An arginine stands among loop glycines, leucines and acidic residues at the binding site of this target, a bacterial pentapeptide repeat protein. All structures and binding changes described here were predicted computationally, not observed.

Target sequence: MSGLHELLAGRDLVEDEELRGDLAEQERLEGVTFVGCTITGSVWAHAVVARCRFEDCTFEGVDLSGTRLPDTVLDGCRLVDVRALGAAWSSLARPTIPPDPSTWTGCRLDLGSFGGADLTGARFERCSLVEADLDGVVLRGARLDDCDLRGTRVIRADLREADLRGSHGYVLDPRDNEVAGLQVDLVGAVGLLTPFGIEVG

Starting minibinder: DEDFIEGILEEMQEEYSEYFSDDEFEWLYDLIKERSEERGRSPEEFIEIFRDIVEDDAEWDDDFRNNGRNGRRRRRR

Structure prediction before any mutation:
């Protein structure tokens, strides 16, 4: 696989291309805007993607494990079959103009850092978020369908109008989070009682 | 204790060497250990969590290959 920098050839704007280039560990991709691109099968594990912008891009089968994204924007992106163990989503930028929500489908997001990230309206479908850190995350109006949320840490999160029906394994304290309008199914509701020391038999 | 945990981890590292390089496995160990310490987990809980994550990732990679896609990881050594 060619390195991503070779494929970019010094461009800082890439439109409507399919890209398969890798980033080495700790390699930096900086200041590039991707519009309507599809990034397929690339390994960016432990790379640093800084001050980049991805608009209407699709990441398919990409490895983002341990990747940091300082001041990077995901605007209306689709992440499909992405492996991102321990990725630093918390480093994403918070631009003045809110980006369109992104979608994660079939992704391995275990151990991910989402703390403080603005994921308003985001959708997660068939994702694993085992042991993820969701402290301070904004998931207002988000949908997490068929996701594994075992061991997630959820404190001071904004979950207003979020929908967790179909997901499992979460434990969250309604006293420590904004939960107005949060939707859970009966099985998942047990995870709201556990912090009070209530046992369900 | 540390020796007991290290022995289990060495067995897992060998068992899953087709899916994880030695460096990647050790990185996961450090990350899960840090998370387990922050959350006050016992050594047994730490091992169980680590095994679950590794097994699920390996199963995911196998499913990826079986659907005509190449696995993103190769056996090391």
């Amino acid at each position: 696989m060619s390195g991503l920098h070779e494929l970019l050839a010094g461009r800082d704007l890439v439109e409507d291309e399919e890209l398969r280039g890798d980033l080495a560990e700790q390699e930096r991709l900086e200041g590039v805007t991707f519009v309507g691109c599809t990034i397929t099968g690339s390994v960016w594990a432990h790379a640093v993607v800084a001050r980049c912008r991805f608009e209407d891009c699709t990441f398919e089968g990409v490895d983002l494990s341990g990747t940091r994204l300082p001041d990077t924007v995901l605007d209306g992106c689709r992440l499909v079959d992405v492996r991102a163990l321990g990725a630093a989503w918390s480093s994403l930028a918070r631009p003045t103009i809110p980006p369109d929500p992104s979608t994660w489908t079939g992704c391995r997001l275990d151990l991910g850092s989402f703390g403080g990230a603005d994921l308003t309206g985001a959708r997660f479908e068939r994702c694993s978020l085992v042991e993820a850190d969701l402290d301070g995350v904004v998931l207002r109006g988000a949908r997490l369908d068929d996701c594994d949320l075992r061991g997630t840490r959820v404190i001071r999160a904004d979950l207003r109008e979020a929908d967790l029906r179909g997901s499992h394994g979460y434990v969250l304290d309604p006293r420590d989070n904004e939960v107005a309008g949060l939707q859970v199914d009966l099985v998942g509701a047990v995870g709201l009682l556990t912090p009070f020391g209530i046992e369900v038999g | 204790d540390e020796d007991f945990i290290e022995g289990i981890l060495e067995e897992m590292q060998e068992e899953y060497s087709e899916y994880f390089s030695d460096d990647e496995f050790e990185w996961l160990y450090d990350l899960i250990k840090e998370r387990s310490e922050e959350r006050g987990r016992s050594p047994e809980e730490f091992i169980e969590i680590f095994r679950d994550i590794v097994e699920d990732d390996a199963e995911w990679d196998d499913d990826f290959r079986n659907n005509g896609r190449n696995g993103r990881r190769r056996r090391r050594r």

That arginine, the target's Arg83, formed salt bridges with the binder's Glu24 and Asp57. Binder helices 2 and 3 supplied most contacts, with Leu31, Ile32 and Ile53 gathered around the target's Leu111. The starting design was the first running best.

## Trial 1

Leu28Gln with Arg73Trp gave a poorer predicted binder. In helix 2, Leu28 had rested on the target's Leu85, which glutamine only grazed, possibly weakening a hydrophobic contact. In helix 4, Trp73 removed a positive charge near the target's Arg83 and lay against its Gly61 and Asp81. The pose also shifted, obscuring each swap's contribution.

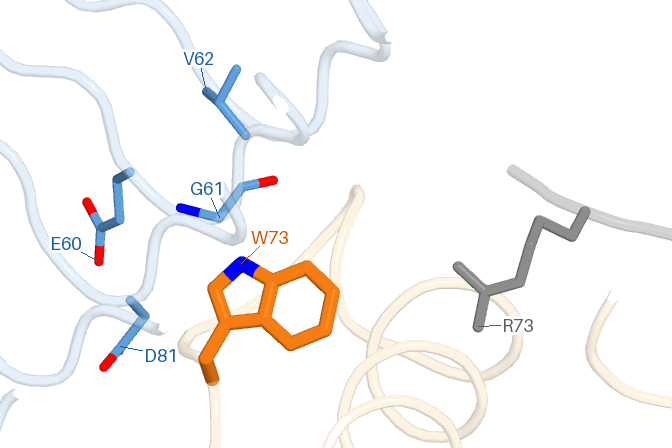
Arg73Trp near target Glu60, Gly61, Val62 and Asp81, with the old side chain gray, the new one orange and target residues blue. Throughout, dashed lines are the polar contacts of just the one model drawn; the description keeps to bonds found in a majority of the models.

## Trial 2

Trp27Arg and Asp56Pro were far inferior by the score. The helix 2 tryptophan had covered the target's His46, Gly66, Leu85 and Gly86; of these, arginine kept only His46, adding a salt bridge to target Glu25 as the pose moved. Pro56 touched the target's Arg108, but proline lacks a backbone NH and may have strained helix 3.

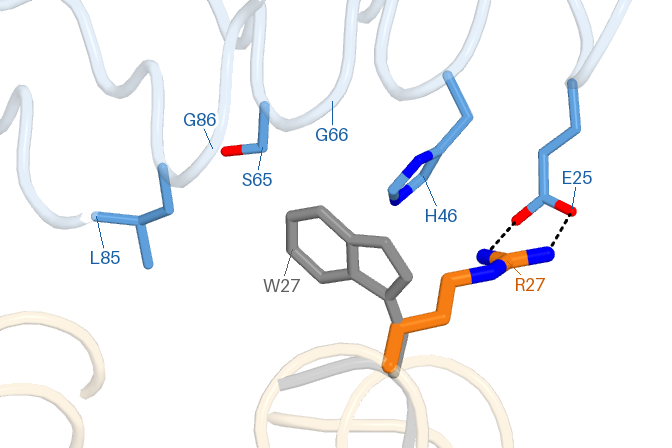
Trp27Arg beside target Glu25, His46, Gly66, Leu85 and Gly86.

## Trial 3

Glu38Ala and Arg39Glu, both in helix 2, left the score essentially unchanged, and neither was kept. Position 38 had scarcely reached the target. Arg39 had bonded to the target's Glu131 and the backbone of its Ala132 and Gly151, but sat near its like-charged Arg153. In a shifted pose, Glu39 paired with Arg153, perhaps offsetting the lost bonds.

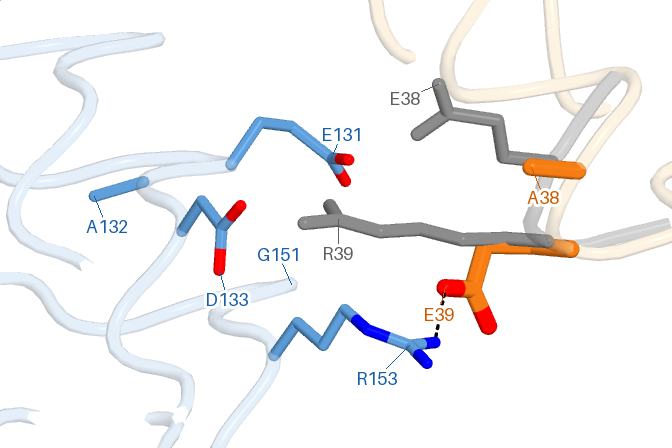
Arg39Glu and Glu38Ala near target Glu131, Ala132, Gly151 and Arg153.

## Trial 4

Arg41Glu with Gly71Phe produced a better predicted binder, which became the running best. In helix 4, Gly71 had made no lasting contact, whereas phenylalanine spread across the target's Gly61, Val62, Asp63 and Arg83. The loop swap at 41 turned a salt bridge with target Glu131 into a like-charge approach. The ring's new packing plausibly outweighed this, though neither swap was tested alone.

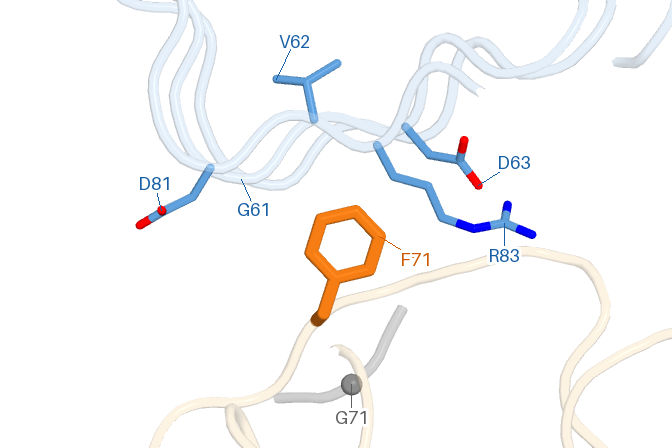
Gly71Phe with target Gly61, Val62, Asp63, Asp81 and Arg83.

## Trial 5

Asp57Glu and Arg72Tyr proved inferior by the score. In helix 3, the longer Glu57 kept the salt bridge to target Arg83 and added one to Arg108. The likelier cost lay in helix 4, where tyrosine lost Arg72's salt bridge to target Asp22, hydrogen bond to the Gly41 backbone, and packing against Met1 and Val43.

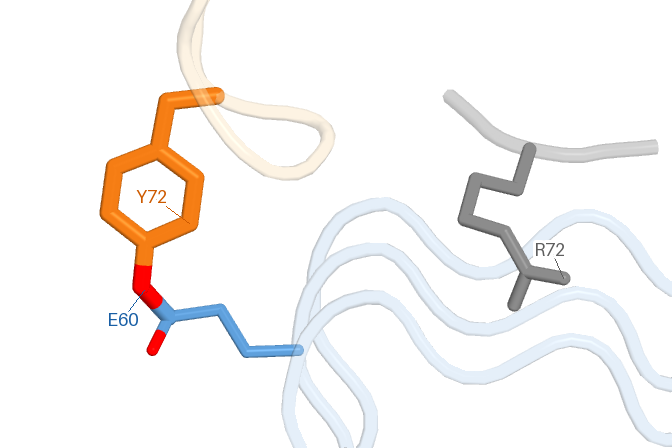
Arg72Tyr near target Glu60.

## Trial 6

Ile32Ala with Asp61Leu was superior by the score and became the running best. Although smaller, alanine in helix 2 still touched the target's Leu111. In helix 3, Asp61 had lacked a steady partner, while leucine settled against target Arg83, whose long side chain offers nonpolar surface. Binder Arg35 also gained a hydrogen bond to the target's Gly112 backbone, and binder Asp56 a salt bridge to its Arg108. Either swap could have been responsible.

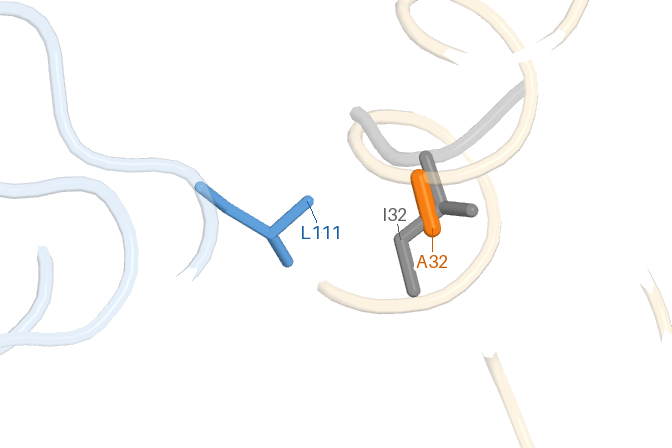
Ile32Ala beside target Leu111.

## Trial 7

A poorer predicted binder resulted from Leu61Tyr and Phe64Asp in helix 3. Tyrosine still lay against target Arg83, but aspartate lost the phenylalanine's contact with target Gly41 and Val43. The pose changed, and binder Trp60 left the target's Gly61, Val62 and Asp63. Reduced aromatic coverage may explain the decline.

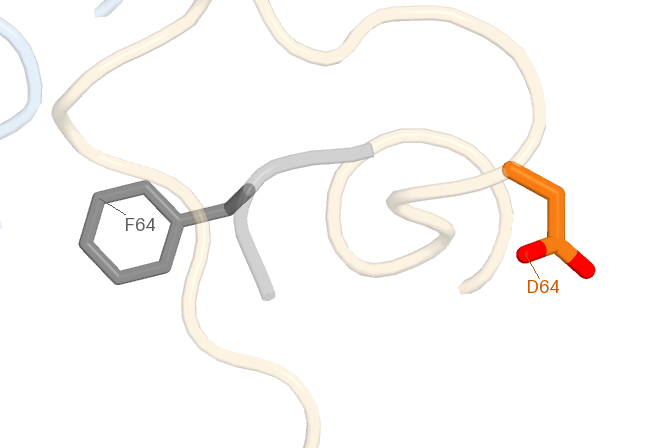
Phe64Asp, with no target residue close enough to be drawn.

## Trial 8

Phe20Leu and Asp57Lys scored about level with the running best and were not retained. The loop residue Phe20 had only brushed target Arg83, and leucine made no steady contact. Lys57 gave up the salt bridge to Arg83 but formed one with target Asp63 and hydrogen-bonded to its Ser65. Neighbouring target residues of opposite charge apparently accommodated either sign here.

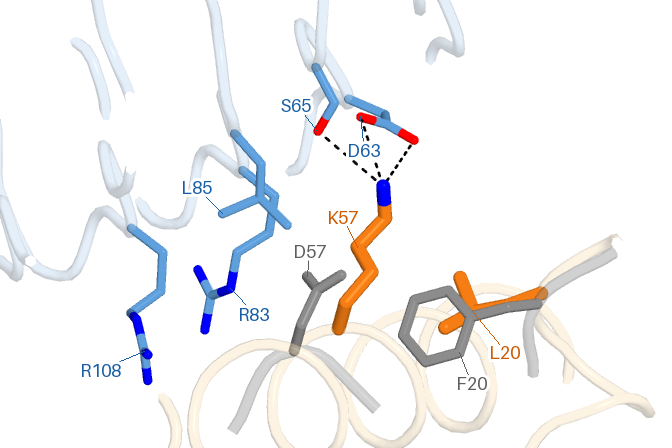
Asp57Lys and Phe20Leu near target Asp63, Ser65, Arg83, Leu85 and Arg108.

## Trial 9

The loop swaps Phe20Tyr and Asn70Gly made no appreciable difference to the score and were dropped. Tyrosine, like phenylalanine, merely skimmed target Arg83, and glycine removed only a marginal contact with target Arg20. Both positions seemed peripheral.

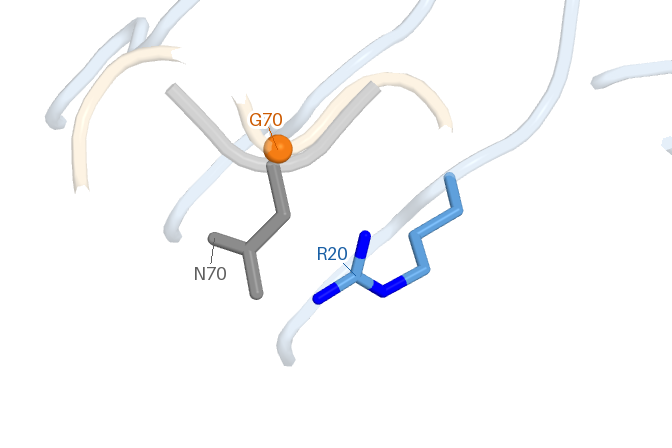
Asn70Gly near target Arg20.

## Trial 10

With Glu38Leu and Arg69Leu, the design was a poorer predicted binder. Position 38 remained barely within reach of target Arg153. In the running best, loop residue Arg69 paired with target Asp22, hydrogen-bonded to the Gly41 backbone and leaned on Met1. Leucine cannot form those polar bonds and lost steady contact, a likely cause, although binder Arg39 also lost hydrogen bonds.

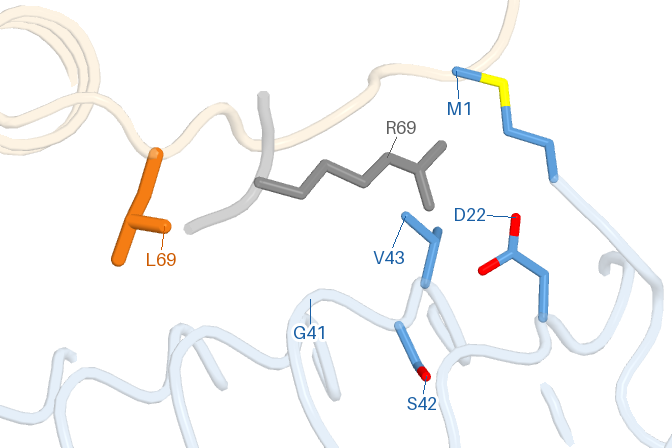
Arg69Leu near target Met1, Asp22, Gly41, Ser42 and Val43.

## Trial 11

Ala32Ser and Arg39Ile were neutral by the score and were not carried forward. Serine stayed against target Leu111 and added a hydrogen bond to Glu131. Isoleucine exchanged Arg39's salt bridge and backbone bonds for packing on target Gly151 and Arg153. As in trial 3, Arg39 appeared replaceable when other contacts formed.

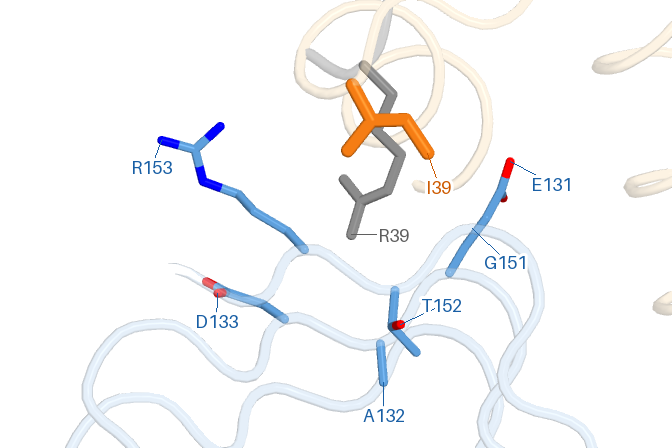
Arg39Ile beside target Glu131, Ala132, Gly151 and Arg153.

## Trial 12

Trp27Asn with Leu61Arg yielded a much poorer predicted binder. The short, polar asparagine left the target's His46, Gly66 and Gly86, which the indole had covered. Arg61 replaced leucine's packing on target Arg83 with a nearby like charge. Lost surface contact and repulsion could both have contributed.

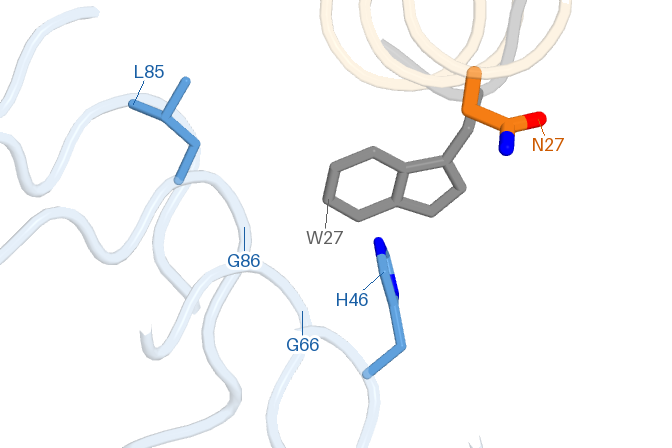
Trp27Asn near target His46, Gly66, Leu85 and Gly86.

## Trial 13

The score hardly moved with Arg35His and Phe64Tyr, so the running best stood. In helix 2, histidine kept Arg35's packing on target Leu111 and its bond to the Glu131 backbone, but not those to the Leu111 and Gly112 backbone. Tyr64 moved from the target's Gly41 and Val43 to its Gly61 and Asp81. Unlike aspartate in trial 7, it stayed engaged, suggesting that either ring served.

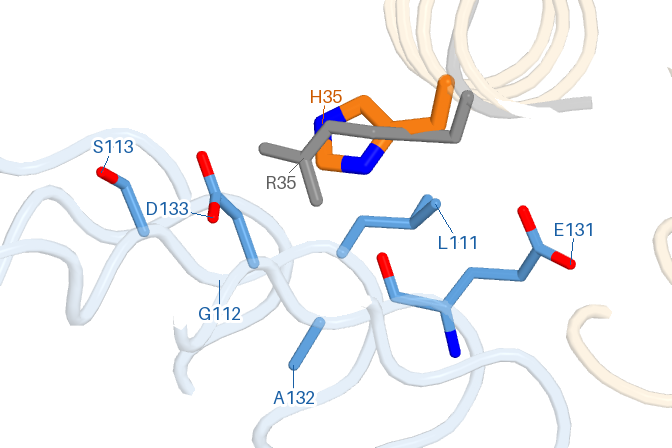
Arg35His beside target Leu111, Gly112 and Glu131.

## Trial 14

Ala32Leu and Ile49Lys were inferior by the score. Leucine touched target Glu131 as well as Leu111, and Lys49 in helix 3 added a salt bridge to the isoleucine's packing on Glu131. However, the pose shifted and binder Arg39 lost its backbone bonds to target Glu131 and Ala132. Crowding is possible, but the contacts did not clearly explain the result.

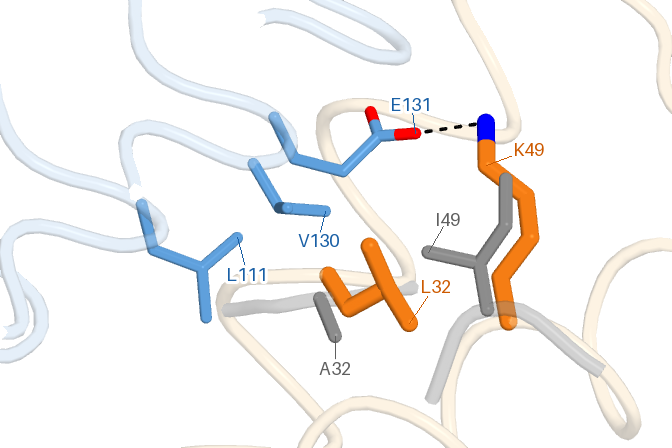
Ala32Leu and Ile49Lys around target Leu111, Val130 and Glu131.

## Trial 15

Trp27Leu with Glu38Thr made a poorer predicted binder. Threonine rested against target Arg153, but leucine only grazed target His46 and no longer reached Gly66 or Gly86. Since arginine and asparagine at 27 also accompanied declines, the broad, flat indole probably mattered beyond its hydrophobicity, though each replacement came with a second swap.

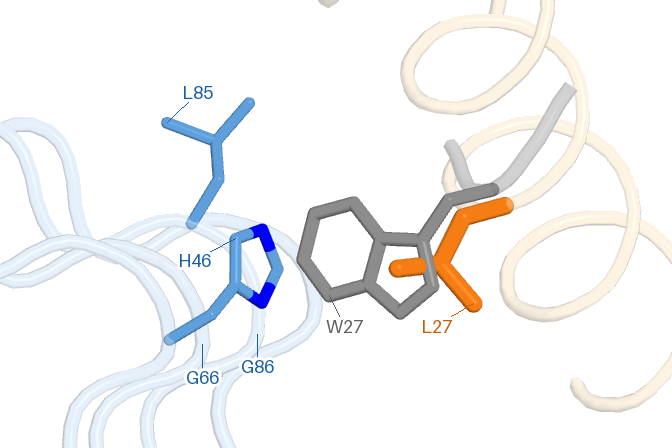
Trp27Leu near target His46, Gly66, Leu85 and Gly86.

## Final design

The best design overall came from trial 6 and carried Ile32Ala, Arg41Glu, Asp61Leu and Gly71Phe. It was far superior to the start by the score, with a confidently predicted interface.

Final sequence: DEDFIEGILEEMQEEYSEYFSDDEFEWLYDLAKERSEERGESPEEFIEIFRDIVEDDAEWLDDFRNNGRNFRRRRRR

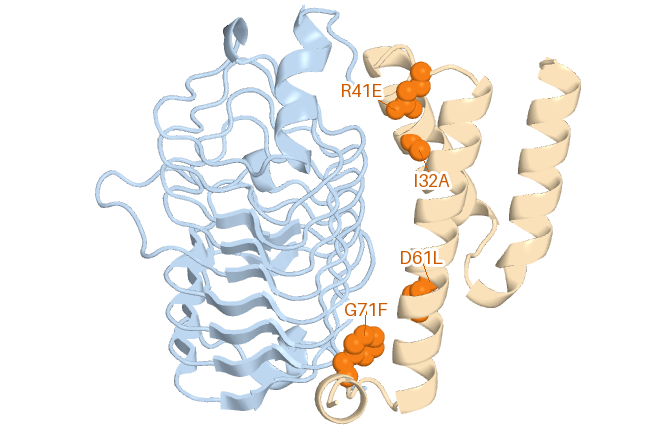
The final complex, with the target pale blue, the binder pale orange and side chains differing from the start as orange spheres.

The predictions favored broad side chains over the target's glycine-rich loops: binder Trp27 on His46, Gly66 and Gly86, Phe71 near Gly61, and an aromatic at 64. Binder Trp60, never varied, and Leu61 packed around target Arg83. Binder Leu28 covered target Leu85, while Leu31, Ile53 and a small residue at 32 met Leu111.

Among polar contacts, the models favored keeping binder Arg69, which paired with target Asp22, and Arg72, which in the final design paired with Glu60. Binder Glu24, Asp52 and Asp56 complemented the target's Arg83, Arg150 and Arg108, respectively. Binder positions 20, 35, 39, 57 and 70 tolerated some change.

Although the paired swaps limit attribution, the predictions argued against replacing Trp27, putting aspartate at 64, proline at 56 or arginine at 61, and combining leucine at 32 with lysine at 49. An added salt bridge did not by itself ensure a better predicted binder.